# Designing a minibinder against NfuA

A cysteine sits in a strand of the target, the Fe/S biogenesis protein NfuA from Succinivibrionaceae, amid hydrophobic side chains and backbone groups available for hydrogen bonding. A 93-residue minibinder is modelled against this surface.

Target sequence: MIKITPKAEEYFVQLLKTQAPETKIRVFVSNPGTPGVECGILYCPKNSVTGSDDIFNYNGFDVVIDVSSQPYLEGAVIDFKTNSENKSTLTFKAPNLKKSMLDENASLYDRLELFFRTTVNPSLAAHGGVAKLISVSEDGVVKVSFEGGCKGCSMVNITLSEGIEANLKQAFPGMIKEVIDVTDHEVTDETYAK

Starting binder: QSKLRRKFIFLPRPNDDGDDDGYDIYIPVDEIVDALGGKYSEKEIAAMIYFYYRKRGSSMAQRLLNLYPEIAELESEYRRYDRLYEEFLRRRQ

Modelled complex:
């Protein structure tokens, strides 16, 4: 449960007065449990709440949070203050945003394998497909293989491996050089990092 | 009302100072639009924010690009807009 201080609650109530009826506040987490984790606060129109969301009641408004994000927001505190120069600052203290299910000694391969399991492959499952992590080199070259319905798939304007590369670079900044699709290639010893 | 104000309430500011608790400092979008809107168009403000986040590898860059696809046309102005937004953030402190 996110703790929202009285000043922050008052601010959100005022903001929502200018929005369509039943508009809620969404707190989102991008790339939770990774070095690249971020969070933000959006308006949530009535019709944008999904079955993967939970709704939390506060004084005068509701907050919407995706179920998978909630463990990373445990112990979070939102406060809002305005200084003497009328500058407003939101503070968001979220001690568990970078919490990892893996210990601190886990390799990049282990962290990527978890990211594939928890983020990449759930999004591919809608197409009946799976991305398999093959190897991670010391300089950040990631080799992947696609199986099932996503074999040879592409999105508008980019390949599936290019999309995964962008996601990995956001989640693991400074750690990923490139992602290479090796679906029809033989695996070699130099591609085996673990 | 601007698309920035209608979509975003706060934008994260990356923690550059080695804060051990991992806190993000958030800037109200209304403050950004109010401070810059008298001199720059909404497209220009969105580009400033986009380039700042893109330089830092932030997922916010893609969210900005989705809202304002036309800011990709301003790539040749990257250094100017990045400098302008960095100055805004510095003066706000």

All structures and binding changes here come from computer prediction, not laboratory measurement.

Initially, binder Tyr26 lies against that cysteine, Cys39, while binder Ile9 and Phe10 cover a hydrophobic patch around target Ile41. Binder Ser58 and Ser59 hydrogen-bond to target Glu38. Each mutant is made from the template, the best design so far, and substitutions always refer to the binder.

## 1. p.Asp24Ser and p.Ser58Ala

Asp24, in strand 2, grazes target Cys39 and Phe92; loop residue Ser58 hydrogen-bonds to target Glu38. The mutant comes out behind in the prediction. Ser24 gains a backbone hydrogen bond with target Phe92, but alanine has no hydroxyl for Glu38, a loss that may outweigh the gain.

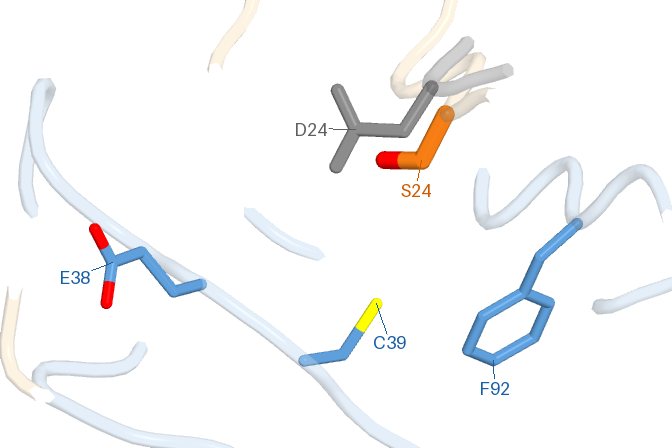
Close-up of p.Asp24Ser, with the old side chain gray, the new one orange, and target Glu38, Cys39 and Phe92 blue. In every panel, a dashed line is a polar contact in that particular model; only those that persist from model to model count as bonds in the text.

## 2. p.Ile9Phe, p.Asp21Glu and p.Tyr26Arg

Loop residue Ile9 contacts target Leu15 and Ile41 through Tyr43, while Asp21 has no steady partner. Tyr26, in strand 2, meets target Cys39, Leu90 and Phe92. Predicted affinity decreases, and no reliable binding arrangement emerges. Extra bulk at position 9 or a charge on the hydrophobic surface could be responsible.

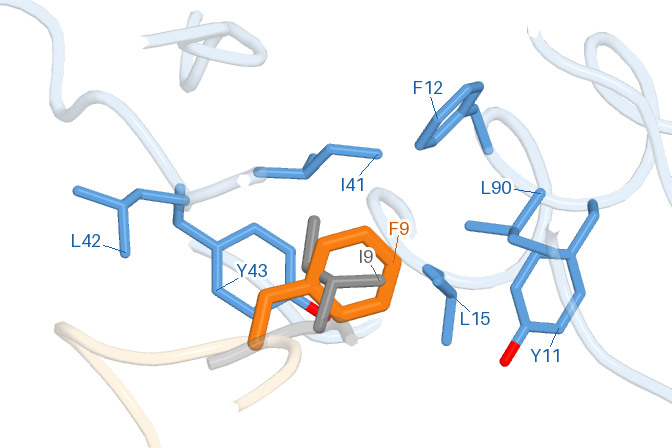
The p.Ile9Phe site with target Leu15, Ile41, Leu42 and Tyr43.

## 3. p.Asp24Ile and p.Tyr26Phe

Asp24 makes only glancing contact, whereas Tyr26 hydrogen-bonds to the backbone of target Cys39. Predicted binding is about the same, so the template stays. Both new residues rest on target Cys39 and Phe92, but the hydrogen bonds from position 26 disappear, as do those from binder Ser59 to target Glu38. Gains and losses may cancel.

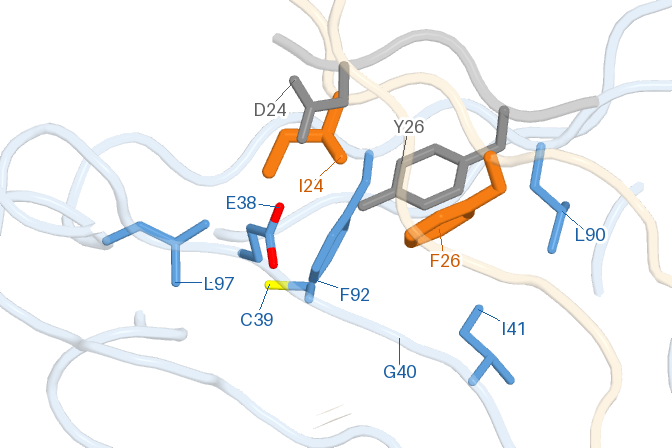
Substitutions p.Tyr26Phe and p.Asp24Ile beside target Cys39, Ile41, Leu90 and Phe92.

## 4. p.Ile25Val and p.Tyr26Phe

Ile25, beside Tyr26 in strand 2, brushes target Thr89 and Leu90. The mutant comes out level in the prediction. The binder shifts, Phe26 reaches target Gly40 and Ile41, and binder Phe10 gains a backbone bond with Ile41, perhaps offsetting the lost tyrosine bonds.

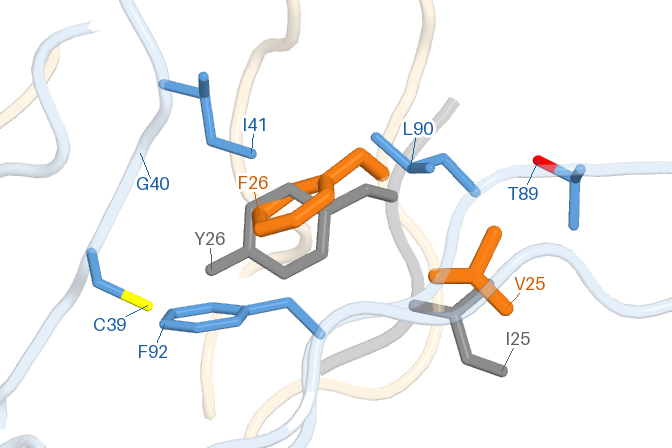
Substitutions p.Tyr26Phe and p.Ile25Val with target Cys39, Ile41, Thr89 and Phe92.

## 5. p.Tyr23Asp and p.Ser58Asp

Loop residue Tyr23 leans on target Lys93, and Ser58 bonds to target Glu38. This mutant is expected to be a weaker binder. It cannot be placed with confidence; repulsion between Asp58 and the target's glutamate is one plausible cause.

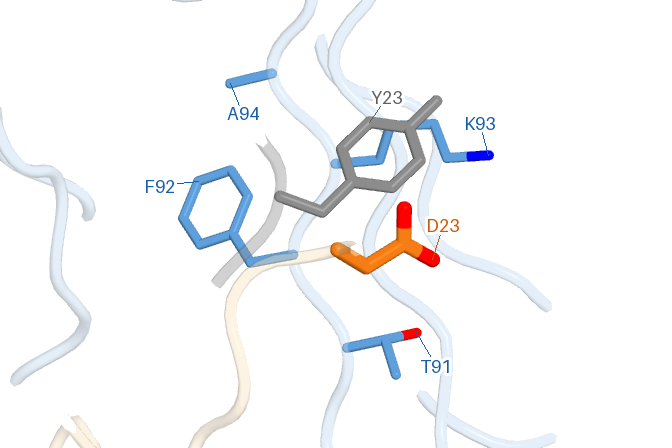
The p.Tyr23Asp site near target Phe92 and Lys93.

## 6. p.Asp24Leu and p.Arg63Tyr

Asp24 skims target Cys39 and Phe92, while Arg63, in helix 4, rests on target Phe28. The modelled interaction gets weaker. Leu24 adds a backbone bond with Phe92 and Tyr63 still meets Phe28, so the contacts do not explain the decline.

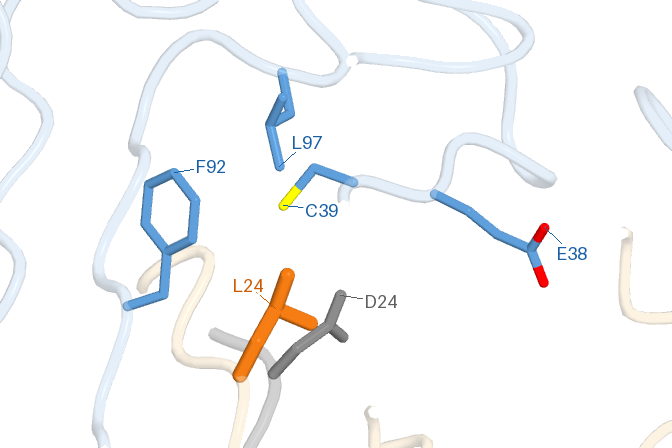
Target Glu38, Cys39, Phe92 and Leu97 around p.Asp24Leu.

## 7. p.Tyr23Asp and p.Arg92Gln

Tyr23 contacts target Lys93; Arg92, in helix 6, hydrogen-bonds to the backbone of target Ser88. Predicted affinity holds steady. Asp23 stays against Lys93, and the Gln92 backbone bonds to target Lys87. Tolerance of Asp23 here points toward Asp58 as the trouble in mutant 5.

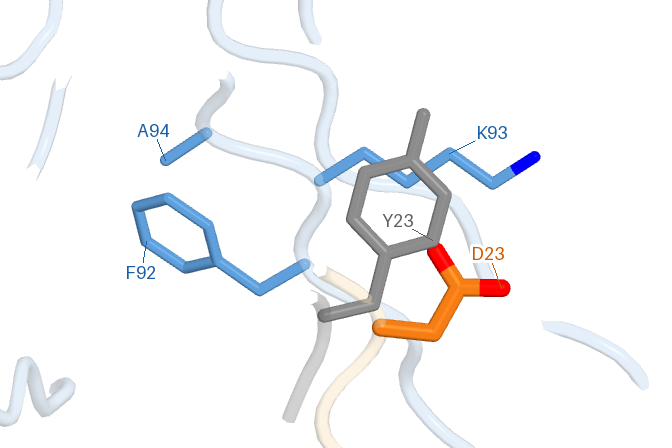
Substitution p.Tyr23Asp with target Phe92, Lys93 and Ala94.

## 8. p.Glu31Ile, p.Ser58Asn and p.Arg63Ile

Glu31, in helix 2, lightly touches target Lys87 and Ser88. Ser58 and Arg63 engage target Glu38 and Phe28, respectively. The combination is predicted to impair binding severely and yields no dependable pose. Losing Ser58 again accompanies a decline, although its share cannot be separated.

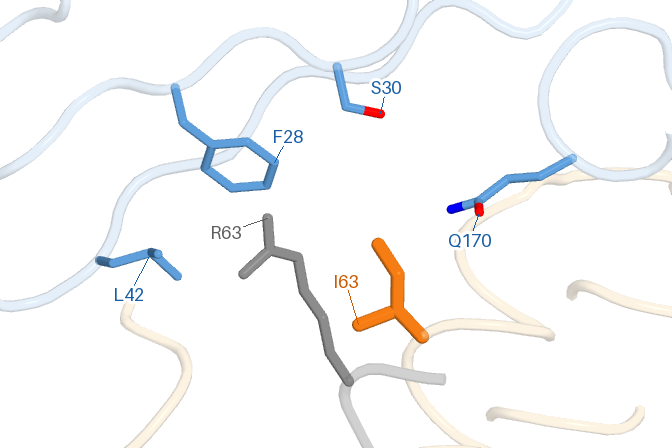
The p.Arg63Ile site with target Phe28, Ser30 and Leu42.

## 9. p.Phe8Leu, p.Ile9Leu and p.Arg92Leu

Loop residue Phe8 covers target Leu42, Ile9 occupies the hydrophobic patch, and Arg92 bonds to target Ser88. The modelled interaction is essentially unchanged. Leu8 makes little contact and Leu92 has no steady partner, but Leu9 also reaches target Phe12, and binder Asp21 forms a salt bridge with target Lys93, possibly compensating.

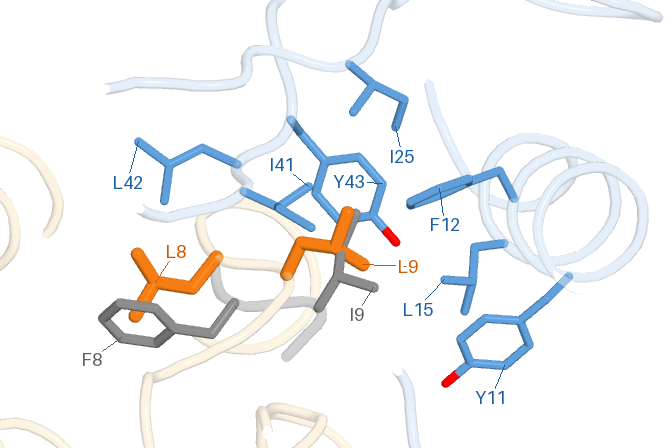
Substitutions p.Ile9Leu and p.Phe8Leu with target Phe12, Leu15, Leu42 and Tyr43.

## 10. p.Ile25Leu and p.Tyr26His

Ile25 scarcely reaches target Thr89 and Leu90, while Tyr26 lies on target Cys39, Leu90 and Phe92. Predicted affinity increases, and this mutant becomes the template. In a shifted pose, His26 loses steady contact and Leu25 settles against target Ile41 and Phe92. Binder Phe10 gains a backbone bond with Ile41, and binder Pro12 meets target Phe28 and Glu38. The benefit may come from this overall repositioning.

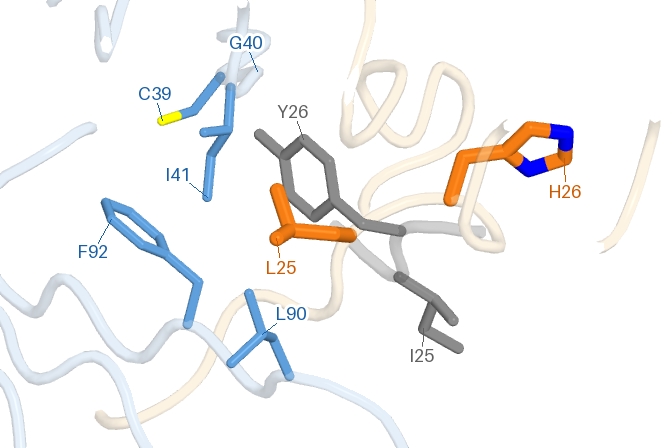
Substitutions p.Tyr26His and p.Ile25Leu near target Cys39, Ile41 and Phe92, with the old binder laid onto the new pose.

## 11. p.Ile9Val and p.Pro28Val

Ile9 contacts target Leu15 and Ile41 through Tyr43; Pro28, in strand 2, now lacks a steady partner. The mutant falls behind in the prediction. Val9 no longer reaches Leu15, Val28 gains nothing, and binder Tyr23 loses hydrogen bonds to target Cys39 and Phe92, suggesting a wider loosening.

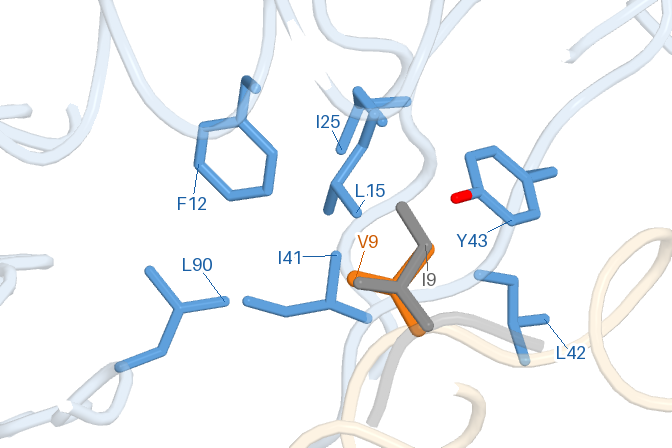
Target Leu15, Ile41, Leu42 and Tyr43 around p.Ile9Val.

## 12. p.Tyr23Asp and p.Arg56Tyr

In this template, Tyr23 nestles among target Glu38, Cys39, Phe92 and Leu97. Arg56, in helix 3, grazes target Ala166 and Gln170. A weaker binder is expected. The pose shifts, leaving Asp23 just brushing target Lys93 and Tyr56 without steady contact. Tyr23 probably matters more than in mutant 7 because it now has more to lose.

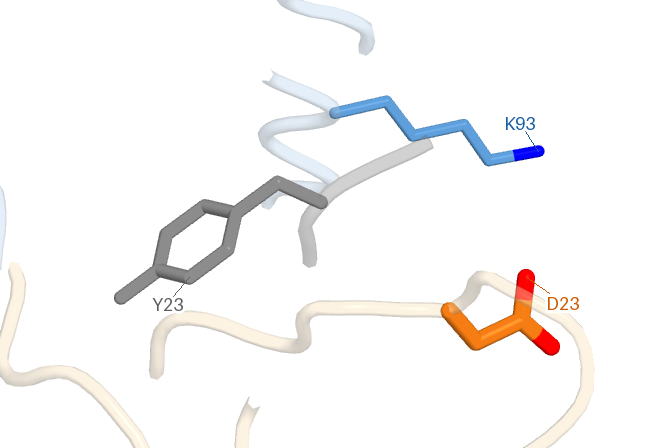
Substitution p.Tyr23Asp and target Lys93, with the old binder laid onto the new pose.

## 13. p.Arg5Met, p.Pro12Ser and p.Leu65Gln

Arg5, in helix 1, skims target Gln19 and Tyr43. Pro12, in strand 1, sits against target Phe28, Glu38 and Cys39; Leu65, in helix 4, has no stable target contact. Predicted affinity decreases sharply, and the binder's placement becomes uncertain. Losing proline's rigidity or leucine's hydrophobicity might disturb the binder's own shape.

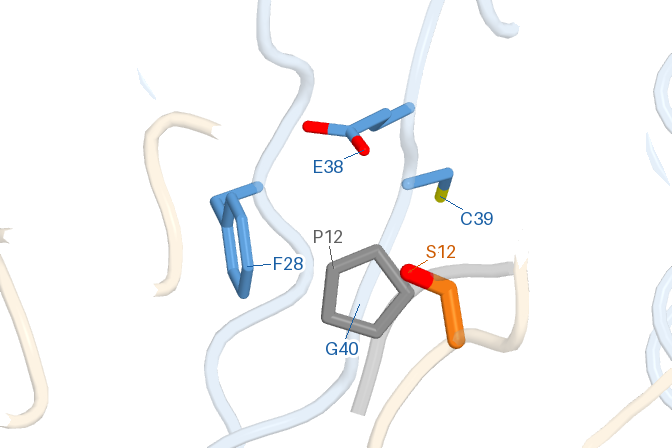
Substitution p.Pro12Ser near target Phe28, Glu38 and Cys39, with the mutant laid onto the earlier pose.

## 14. p.Ile9Glu, p.Pro12Trp and p.Asp24Asn

Ile9 shares a backbone bond with target Ile41, Pro12 meets target Phe28, and Asp24 grazes target Phe92. The modelled interaction weakens. Trp12 spreads from target Cys39 to Phe92 in a shifted pose, but Glu9 loses Ile41 and Asn24 has no steady partner. A carboxylate probably suits the hydrophobic patch poorly, and the large indole may displace other contacts.

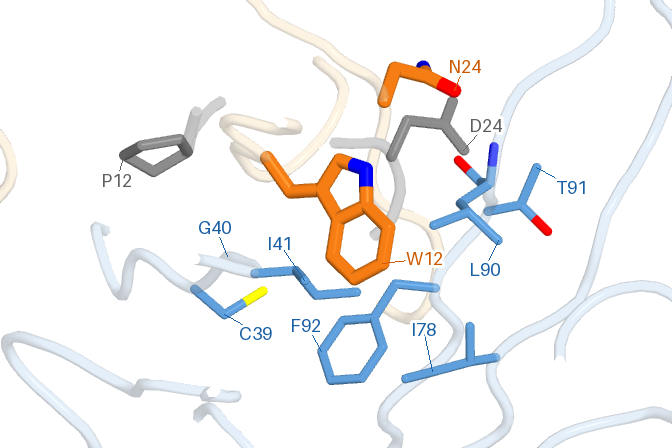
Substitutions p.Pro12Trp and p.Asp24Asn with target Cys39, Ile41, Leu90 and Phe92.

## 15. p.Arg56Gln and p.Ala61Asn

Arg56 only brushes target Ala166 and Gln170, and Ala61, in helix 4, makes no lasting contact. The pair is predicted to impair binding. Neither new residue engages the target, yet binder Pro12 leaves target Phe28 and Glu38, so the effect may be indirect.

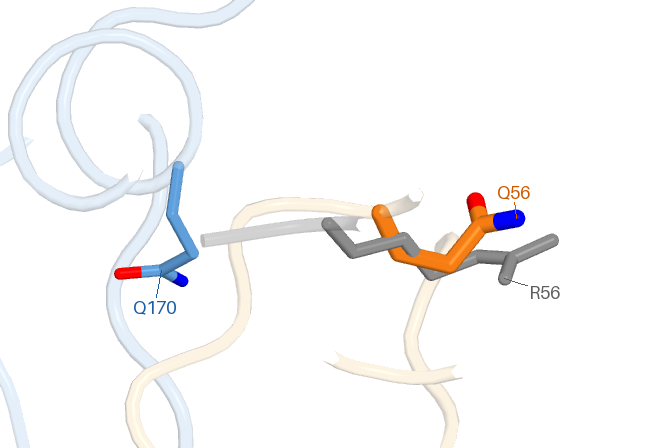
The p.Arg56Gln site with target Gln170.

## 16. p.Ile9Ala and p.Asp30Pro

Ile9 lies against target Leu15 and Ile41 through Tyr43; Asp30, in helix 2, hardly reaches Leu15. The mutant comes out ahead in the prediction and becomes the template. The binder shifts: Ala9 keeps Tyr43, Pro30 covers Leu15, and binder Phe10 gains target Tyr11 and Phe12. Nonpolar proline may supply the Leu15 contact that mutant 11 lacks, although neither substitution is tested alone.

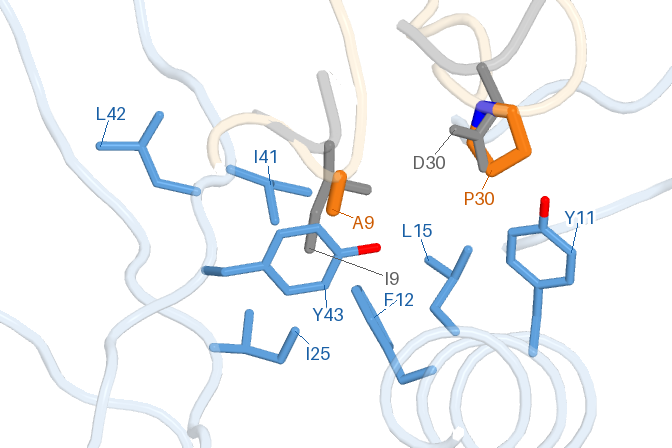
Substitutions p.Ile9Ala and p.Asp30Pro with target Tyr11, Phe12, Leu15 and Tyr43.

## 17. p.Lys7His, p.Asp21Asn and p.Leu25Ile

Lys7, in helix 1, shares a backbone bond with target Tyr43. Asp21 grazes target Lys93, and Leu25 now rests on target Thr89. The modelled interaction gets stronger, and all three substitutions are carried forward. His7 and Ile25 keep their predecessors' contacts, while Asn21 has no steady partner. Binder Ala9 gains packing against target Ile41, but the contacts otherwise explain little.

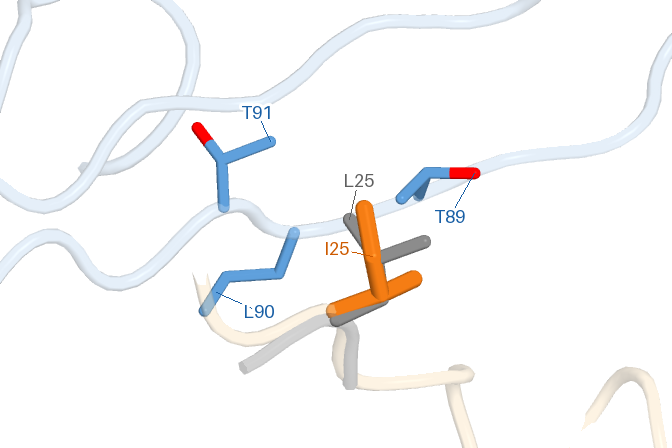
Substitution p.Leu25Ile beside target Thr89, Leu90 and Thr91.

## 18. p.Arg92Leu and p.Gln93Lys

Arg92 lies against target Lys87 and bonds to the Ser88 backbone; terminal Gln93 has no steady partner. The mutant comes out far behind in the prediction. Leu92 disengages, Lys93 merely brushes target Asn83, and binder Ala9 loses target Ile41. Since mutant 9 tolerates Leu92, the arginine may matter more in this pose, or Lys93 may contribute.

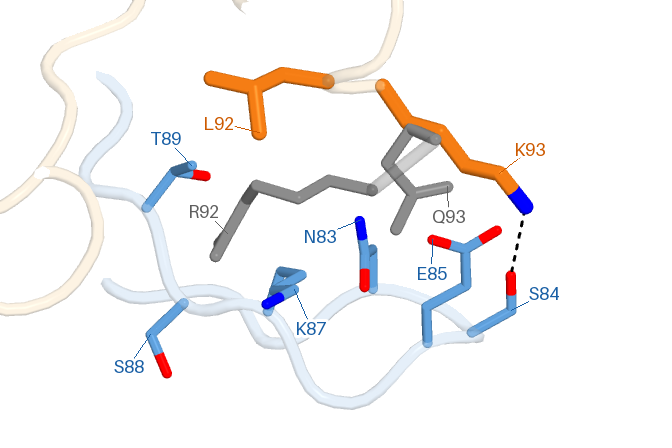
Substitutions p.Arg92Leu and p.Gln93Lys with target Asn83, Lys87 and Ser88.

## What the target wants from a binder

Mutant 17 is the best design overall and is expected to be a much stronger binder than the start. It carries p.Lys7His, p.Ile9Ala, p.Asp21Asn, p.Tyr26His and p.Asp30Pro, with position 25 back to isoleucine.

Final binder: QSKLRRHFAFLPRPNDDGDDNGYDIHIPVPEIVDALGGKYSEKEIAAMIYFYYRKRGSSMAQRLLNLYPEIAELESEYRRYDRLYEEFLRRRQ

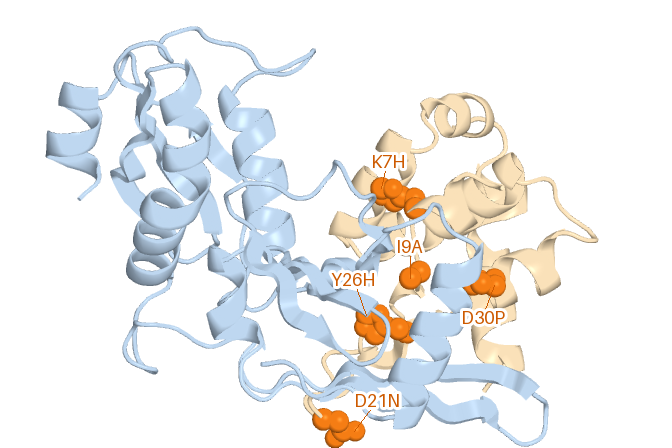
The final complex, with the target pale blue, the binder pale orange and side chains that differ from the start as orange spheres.

The predictions favor nonpolar cover for target Tyr11, Phe12, Leu15 and Ile41, supplied by binder Phe10 together with small Ala9 and Pro30. They also favor backbone pairing: binder positions 7, 9, 24 and 26 bond to target Tyr43, Ile41, Phe92 and Leu90, respectively. A ring seems to suit position 26, where histidine ends up against target Cys39, Leu90 and Phe92.

Around this core, the favored design offers hydroxyls from Ser58 and Ser59 to target Glu38, and long side chains from Met60 and Arg63 to target Phe28. Binder Glu31 and Arg92 hydrogen-bond to target Ser88, and binder Asp20 forms a salt bridge with target Lys98.

Because every mutant combines substitutions, the cautions are inferences. The predictions argue against replacing binder Ser58, Pro12 or Arg63, placing glutamate at position 9 or arginine at position 26, and assuming that a substitution tolerated in one pose remains harmless in another.